Interviewer: What surface of the target does this binder cover?

Designer: A mostly helical, arginine-rich patch with hydrophobic side chains among the charges. The target is a carboxymuconolactone decarboxylase family protein from unclassified Planctomycetota. All structures and binding outcomes here are computed predictions, not measurements.

Interviewer: The target sequence is: MERELIELTVFAVLGRWDDLAALRGRPGVRPDRRWREALLQTHLFAGFPRIVEAFGVLGRAGGLGQPDPDETLAEPDLPERGRALFDRIYGSRADRVRAELQGHHADFAAWVEGHAYGRVLTRPGLPAAQRELLAVAALTALGQDRQLASHARGAVACGADPEEVHGVVEAVAPHVDPHDLERARKVVARFAPLDGRQQP

The starting minibinder, 84 residues long, is: RRYEDFDEDDLYIAFMMFLFFDEEDLRRWTIERLEDIADLFEALLEASAEGSGGFLSPEYREEFQEEYEYVLELLEEAREAERQ

Structure prediction before any mutation:
């Protein structure tokens, strides 16, 4: 099941449409809330045009099932929860990370915290740790080392075991070239270390 | 440098480690991890001093140097503790 969401994420962000359609067509695949939440967040990593196409491919290949009654949020914009999630992921360094983003552009920093965290990653239906593990899958596939570092650390901060982070990278391995995979392994070793923050 | 040349991706990862890890994180690290980050930080400082590294803006340079020196201090402390 978790592998299915990893493959969904990877094929969507890479634009691997035949693989995405084949995934949907596998015997026993029954898209549920977690499937839809996993797909929904992929636009954060691959952009709107790529993920519009992913929705189309899946729609033609069998659809995404029916939404749950509360899946369309009454309050889709939750800036306080977004701030809290951002603070949890970055810890005492959260303001340093905000300053770095603001140094790029103030509106972009606001969109990262407000949209990515306040609207998307705080959604119910998929736990924060699992959302971060799927972000690790997407960013490994895309070769995005800077963002991978952030979400590898974020997965652990949200409650994933470091072994789960490394396991996700290995699950993506068949879909990325060996050089990108080697870099991803170095990144997660540094940002989700197996011997890391578990000391008493 | 201890073993291999670091490429620009490694230097950027050094900058990311500076951004994300605080002193509490560093105090919990193994000697091996402290050696890794020390090597990376040294390489980034050297690249910055040559004027070719754009990763350390002026507002971070002093703070980064201080954090590098703290890493070296922690490394020495950890090595001393292991010898006892």
């Amino acid at each position: 099941m978790e592998r299915e969401l990893i493959e969904l994420t990877v094929f969507a962000v890479l634009g691997r449409w035949d693989d995405l359609a084949a995934l949907r067509g596998r015997p026993g695949v029954r898209p549920d809330r977690r499937w839809r939440e996993a797909l929904l967040q992929t636009h954060l990593f691959a952009g709107f045009p790529r993920i519009v196409e992913a929705f189309g491919v899946l729609g033609r290949a069998g659809g995404l099932g029916q939404p749950d009654p509360d899946e369309t949020l009454a309050e889709p914009d939750l800036p306080e929860r977004g701030r809290a999630l951002f603070d949890r992921i970055y810890g005492s360094r959260a303001d340093r990370v905000r300053a770095e983003l603001q140094g790029h552009h103030a509106d972009f920093a606001a969109w990262v915290e407000g949209h990515a965290y306040g609207r998307v990653l705080t959604r119910p239906g998929l736990p924060a740790a699992q959302r971060e593990l799927l972000a690790v899958a997407a960013l490994t596939a895309l070769g995005q080392d800077r963002q991978l570092a952030s979400h590898a650390r974020g997965a652990v901060a949200c409650g994933a075991d470091p072994e789960e982070v490394h396991g996700v990278v290995e699950a993506v391995a068949p879909h990325v070239d060996p050089h990108d995979l080697e870099r991803a392994r170095k990144v997660v070793a540094r940002f989700a270390p197996l011997d890391g923050r578990q000391q008493p | 440098r201890r073993y291999e040349d670091f490429d620009e991706d490694d230097l950027y990862i050094a900058f990311m480690m500076f951004l994300f890890f605080d002193e509490e994180d560093l105090r919990r690290w193994t000697i091996e991890r402290l050696e890794d980050i020390a090597d990376l930080f040294e390489a980034l400082l050297e690249a910055s001093a040559e004027g070719s590294g754009g990763f350390l803006s002026p507002e971070y340079r002093e703070e980064f140097q201080e954090e590098y020196e703290y890493v070296l201090e922690l490394l020495e402390e950890a090595r001393e503790a292991e010898r006892q």

What does the binder mutation F18Y do?

Designer: F18, in helix 1, rests against target R96 and makes a backbone hydrogen bond with it. Predicted binding is reduced relative to the template, meaning the best design so far. Tyrosine hydrogen-bonds to target R93 and R96, so the contacts don't explain the loss. The template changes only when a variant beats it.

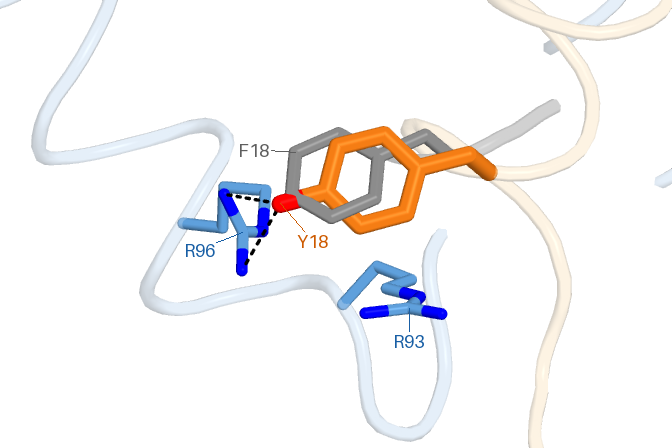
F18Y beside target R93 and R96, with the old side chain gray, the new one orange and target residues blue. Dashes in these pictures mark polar contacts in a single prediction; only those that persist from model to model count as bonds in the text.

Interviewer: What about R33Q, in helix 3?

Designer: R33 touches target P193 and hydrogen-bonds to the R190 backbone. Predicted affinity increases, and Q33 joins the template. Glutamine keeps P193 and bonds to the target's D195 backbone instead, while binder R28, W29 and T30 gain contacts with target R197, P193 and D195, respectively. Removing a positive charge may help this stretch settle among the target's arginines.

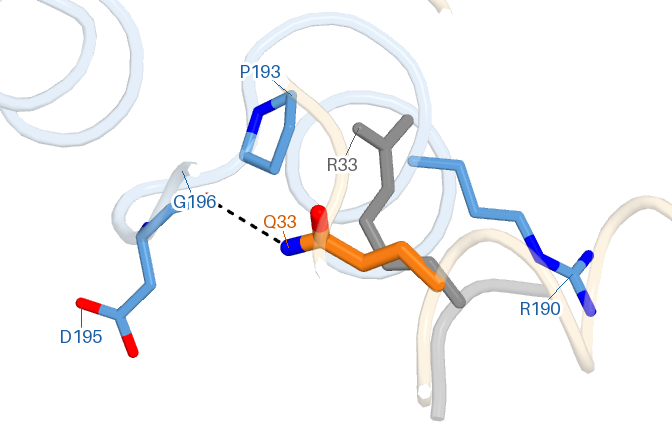
R33Q with target R190, P193, D195 and G196.

Interviewer: And M16F?

Designer: M16, in helix 1, lies against target F191. The predicted effect is negative. The ring adds contact with target R146, but binder R28, T30 and Q33 lose their new links to target R197 and D195. Its bulk may shift how the binder sits.

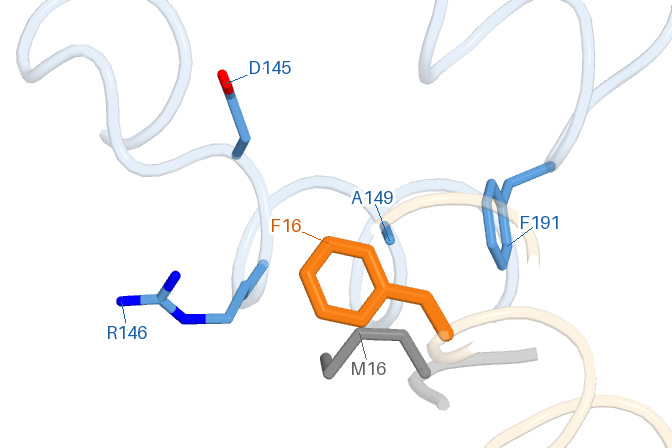
M16F with target D145, R146, A149 and F191.

Interviewer: How does F21Y fare?

Designer: F21, in the loop after helix 1, touches target R153 and F191 and has a backbone hydrogen bond with R93. The mutation is predicted to weaken binding. Tyrosine bonds to the target's R190 backbone, but binder I13, F15 and L19 lose contact with target F191, E100 and R96. Accommodating the hydroxyl probably displaces helix 1.

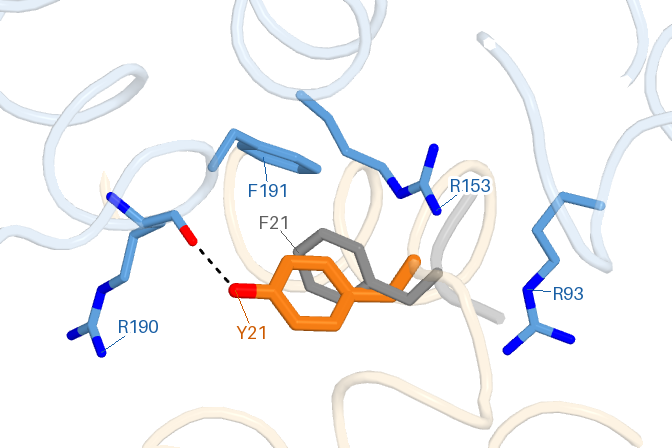
F21Y with target R93, R153, R190 and F191.

Interviewer: What happens with M17Y?

Designer: M17, in helix 1, nestles against target R190 and F191. Predicted affinity decreases sharply. Tyrosine keeps both contacts and adds a hydrogen bond to the R190 backbone, so the contacts alone give no explanation. Perhaps the site needs methionine's flexible, nonpolar chain.

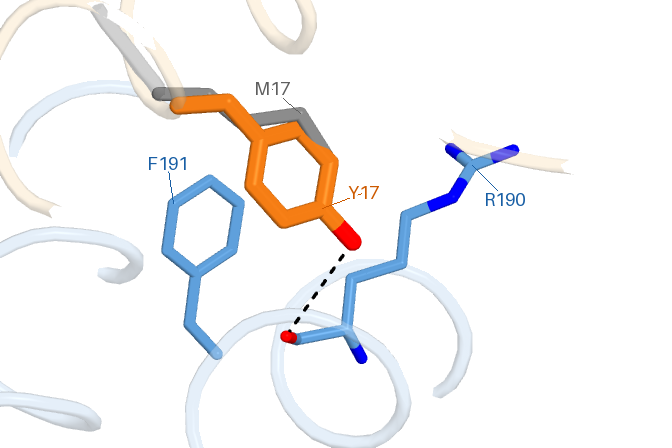
M17Y with target R190 and F191.

Interviewer: And G53T?

Designer: G53 sits in a loop with no lasting target contact. Predicted binding is improved, so the template now carries R33Q/G53T. Threonine makes no steady contact either. It might stiffen the loop, but the interface offers no direct reason.

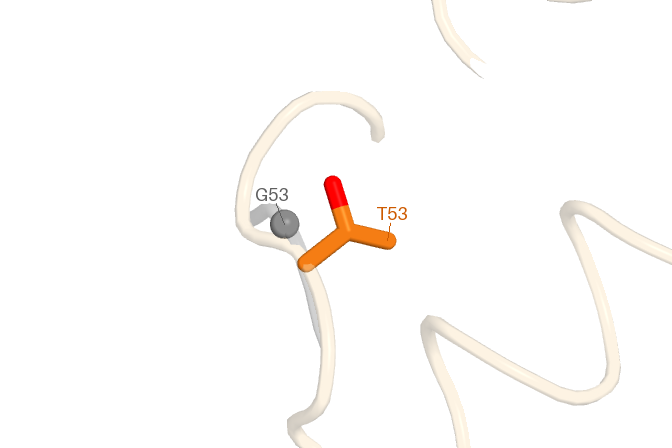
G53T, with no target residue near enough to show.

Interviewer: What does D9F do?

Designer: D9, in helix 1, lies near another negative charge, target D145. The predicted effect is negative. Phenylalanine meets target D145, R183, K186 and V187, but binder D10 loses its salt bridge to target R190, and binder I13 and F15 leave target F191 and E100. Those losses may outweigh any relief from repulsion.

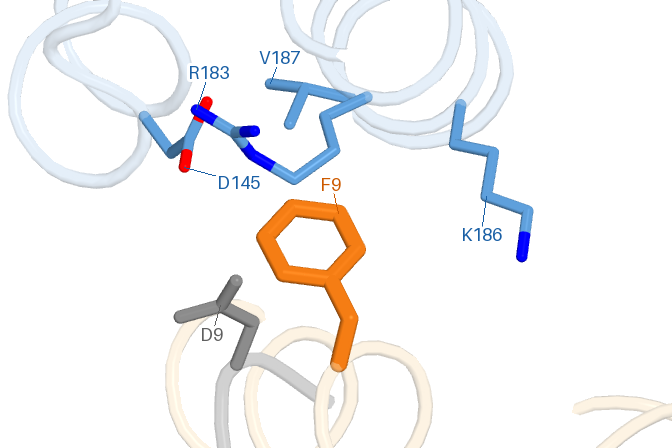
D9F with target D145, R183, K186 and V187.

Interviewer: What about F21Y on the current template?

Designer: Here F21 touches target F191 and retains its backbone bond with R93. Predicted binding is greatly reduced. Tyrosine again bonds to the target's R190 backbone, and this time binder D10 and Y12 lose their contacts with target R190 and R146. Once more, the added bond seems to come at the expense of helix 1's fit.

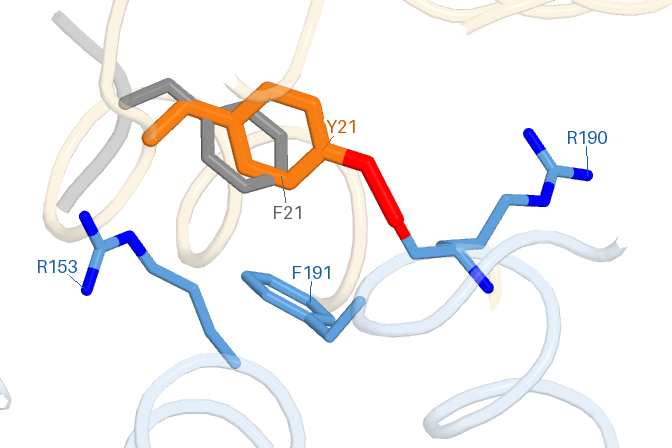
F21Y with target R153, R190 and F191.

Interviewer: How does Y12E fare?

Designer: Y12, in helix 1, leans on target R146. Predicted affinity decreases. Glutamate only grazes target R183 and forms no salt bridge with R146. Losing that contact is a plausible cause, and it shows that opposite charges nearby need not pair.

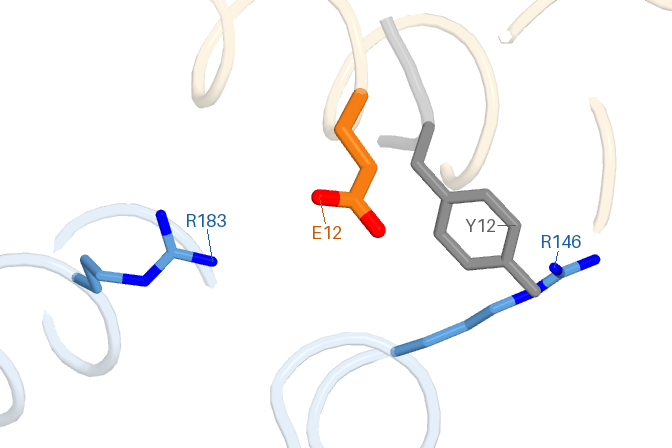
Y12E with target R146 and R183.

Interviewer: And D22N?

Designer: D22, in the loop after helix 1, hydrogen-bonds to target S92 and touches R93. This mutation is predicted to weaken binding substantially. Asparagine merely brushes target Y90, S92, R93 and R153, and binder E67 loses its salt bridge to target R96. Since the shape hardly changes, the negative charge probably holds this loop among the arginines.

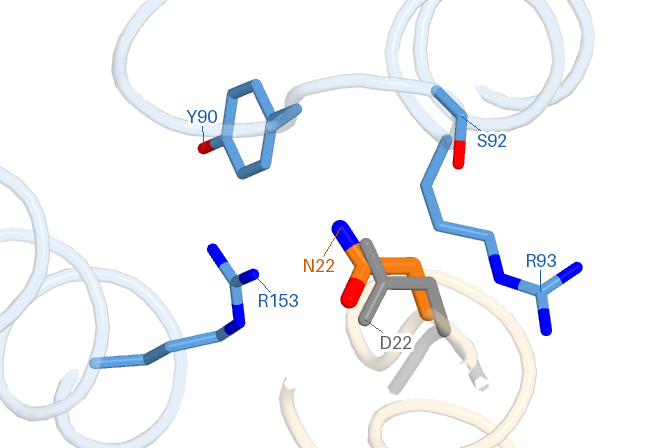
D22N with target Y90, S92, R93 and R153.

Interviewer: What happens with M17E?

Designer: The template's M17 still lies against target R190 and F191. The predicted effect is strongly negative. The variant cannot be placed reliably on the target, so its contacts are unknown. Burying a charge beside F191 may be costly, even with an arginine close by.

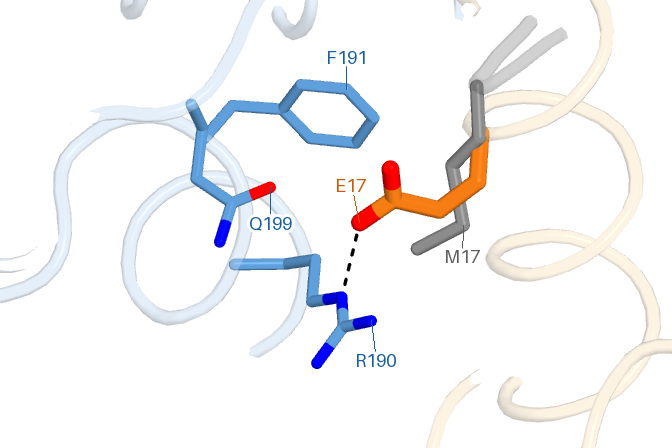
M17E with target R190, F191 and Q199.

Interviewer: What about F20L/F21Y?

Designer: F20, at the end of helix 1, fits among target Y90, V97, A149, S150, R153 and F191, while binder F21 also touches F191. Predicted binding is reduced. Leucine reaches only A149 and F191, and tyrosine again bonds to the target's R190 backbone. The drop is smaller than with F21Y alone on this template, which suggests that leucine is not the main liability.

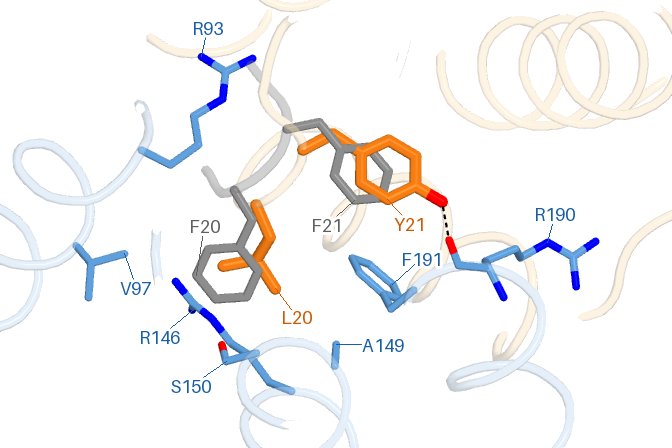
F20L/F21Y with target residues including V97, A149, S150, R190 and F191.

Interviewer: What does L19Q do?

Designer: L19, in helix 1, rests against target R96 and E100. Predicted affinity decreases markedly. Glutamine makes only glancing contact with target R93, R96 and R146. Leucine probably covers the hydrocarbon stems of its charged neighbours, a job that suits a polar amide poorly.

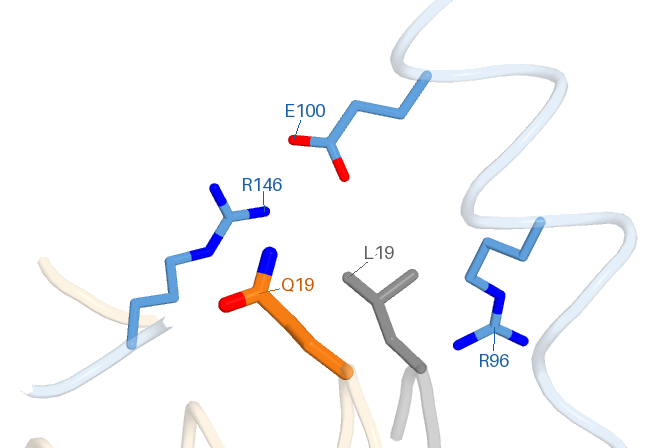
L19Q with target R96, E100 and R146.

Interviewer: And Y60F?

Designer: Y60, in helix 4, touches target R96. Removing its hydroxyl is predicted to weaken binding. Phenylalanine keeps that contact, leaving the cause unclear. Y60 does hydrogen-bond to target E100 in the starting model, so that option may matter.

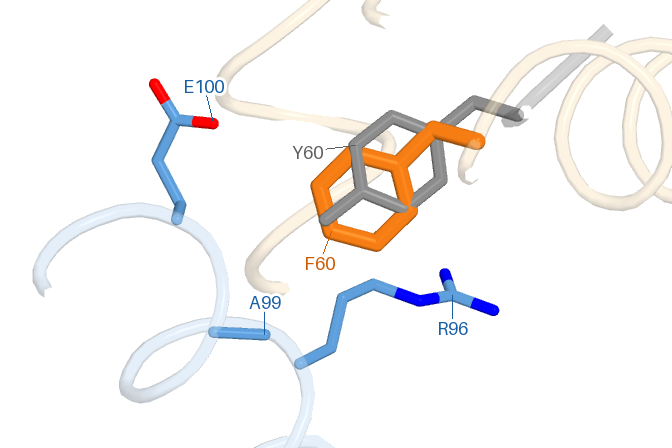
Y60F with target R96, A99 and E100.

Interviewer: How does Y12Q/F20L fare?

Designer: In helix 1, Y12 leans on target R146, and F20 occupies the pocket around target Y90, A149 and F191. Predicted binding is improved, and both mutations enter the template. Q12 keeps the R146 contact and adds a hydrogen bond to it. L20 touches target Y90, A149, S150 and F191, with a backbone hydrogen bond to R153. Binder L19 gains target V97, and binder D22 trades its bond to target S92 for a salt bridge with R153. The amide may suit R146 while the smaller leucine lets its neighbours settle, but neither mutation appears alone, so neither can take the credit.

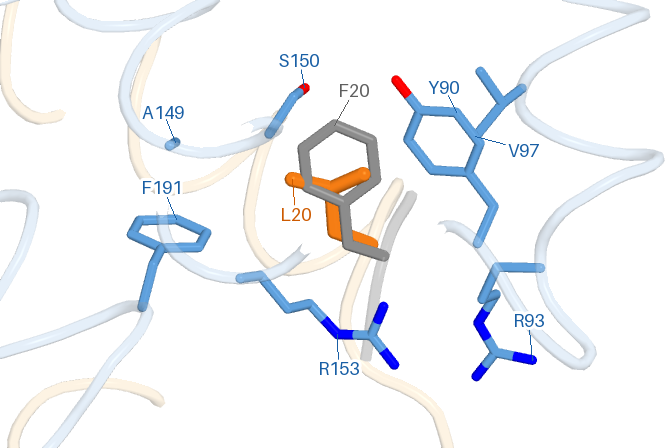
F20L with target Y90, R93, V97, A149, S150, R153 and F191.

Interviewer: Which design is best overall?

Designer: Y12Q/F20L/R33Q/G53T. Its predicted binding is greatly improved over the start, and its interface is modelled with confidence. Its sequence is: RRYEDFDEDDLQIAFMMFLLFDEEDLRRWTIEQLEDIADLFEALLEASAEGSTGFLSPEYREEFQEEYEYVLELLEEAREAERQ

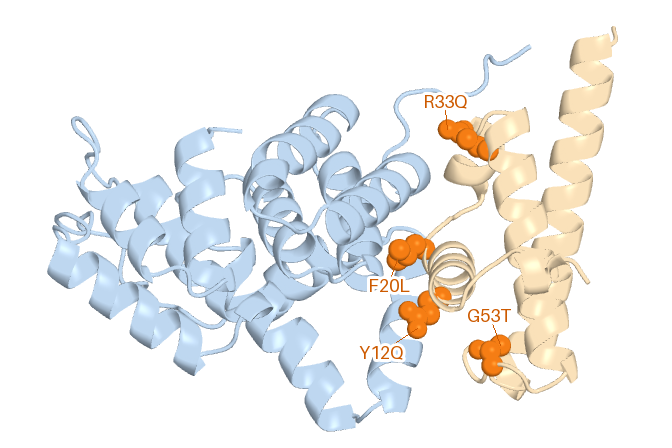
The whole final complex, with the target pale blue, the binder pale orange and side chains that differ from the start as orange spheres.

Interviewer: So what does this target want from a binder?

Designer: The predictions favor a nonpolar centre on helix 1 and the following loop. Binder M16, M17, L20 and F21 gather around target F191, while binder F18 and L19 cover target R96. Around that centre they favor a negative charge at binder position 22, glutamine over arginine at 33 and tyrosine at 60, along with glutamine at 12 when paired with leucine at 20. Binder D25, D36, E63 and E67 also pair with target arginines, though no variant tests them. Away from the interface, threonine is preferred to glycine at 53.

They disfavor phenylalanine at binder positions 9 and 16, tyrosine at 17, 18 and 21, glutamate at 12 and 17, glutamine at 19 and asparagine at 22. On this surface, an extra hydrogen bond does not appear to repay disturbing the nonpolar fit.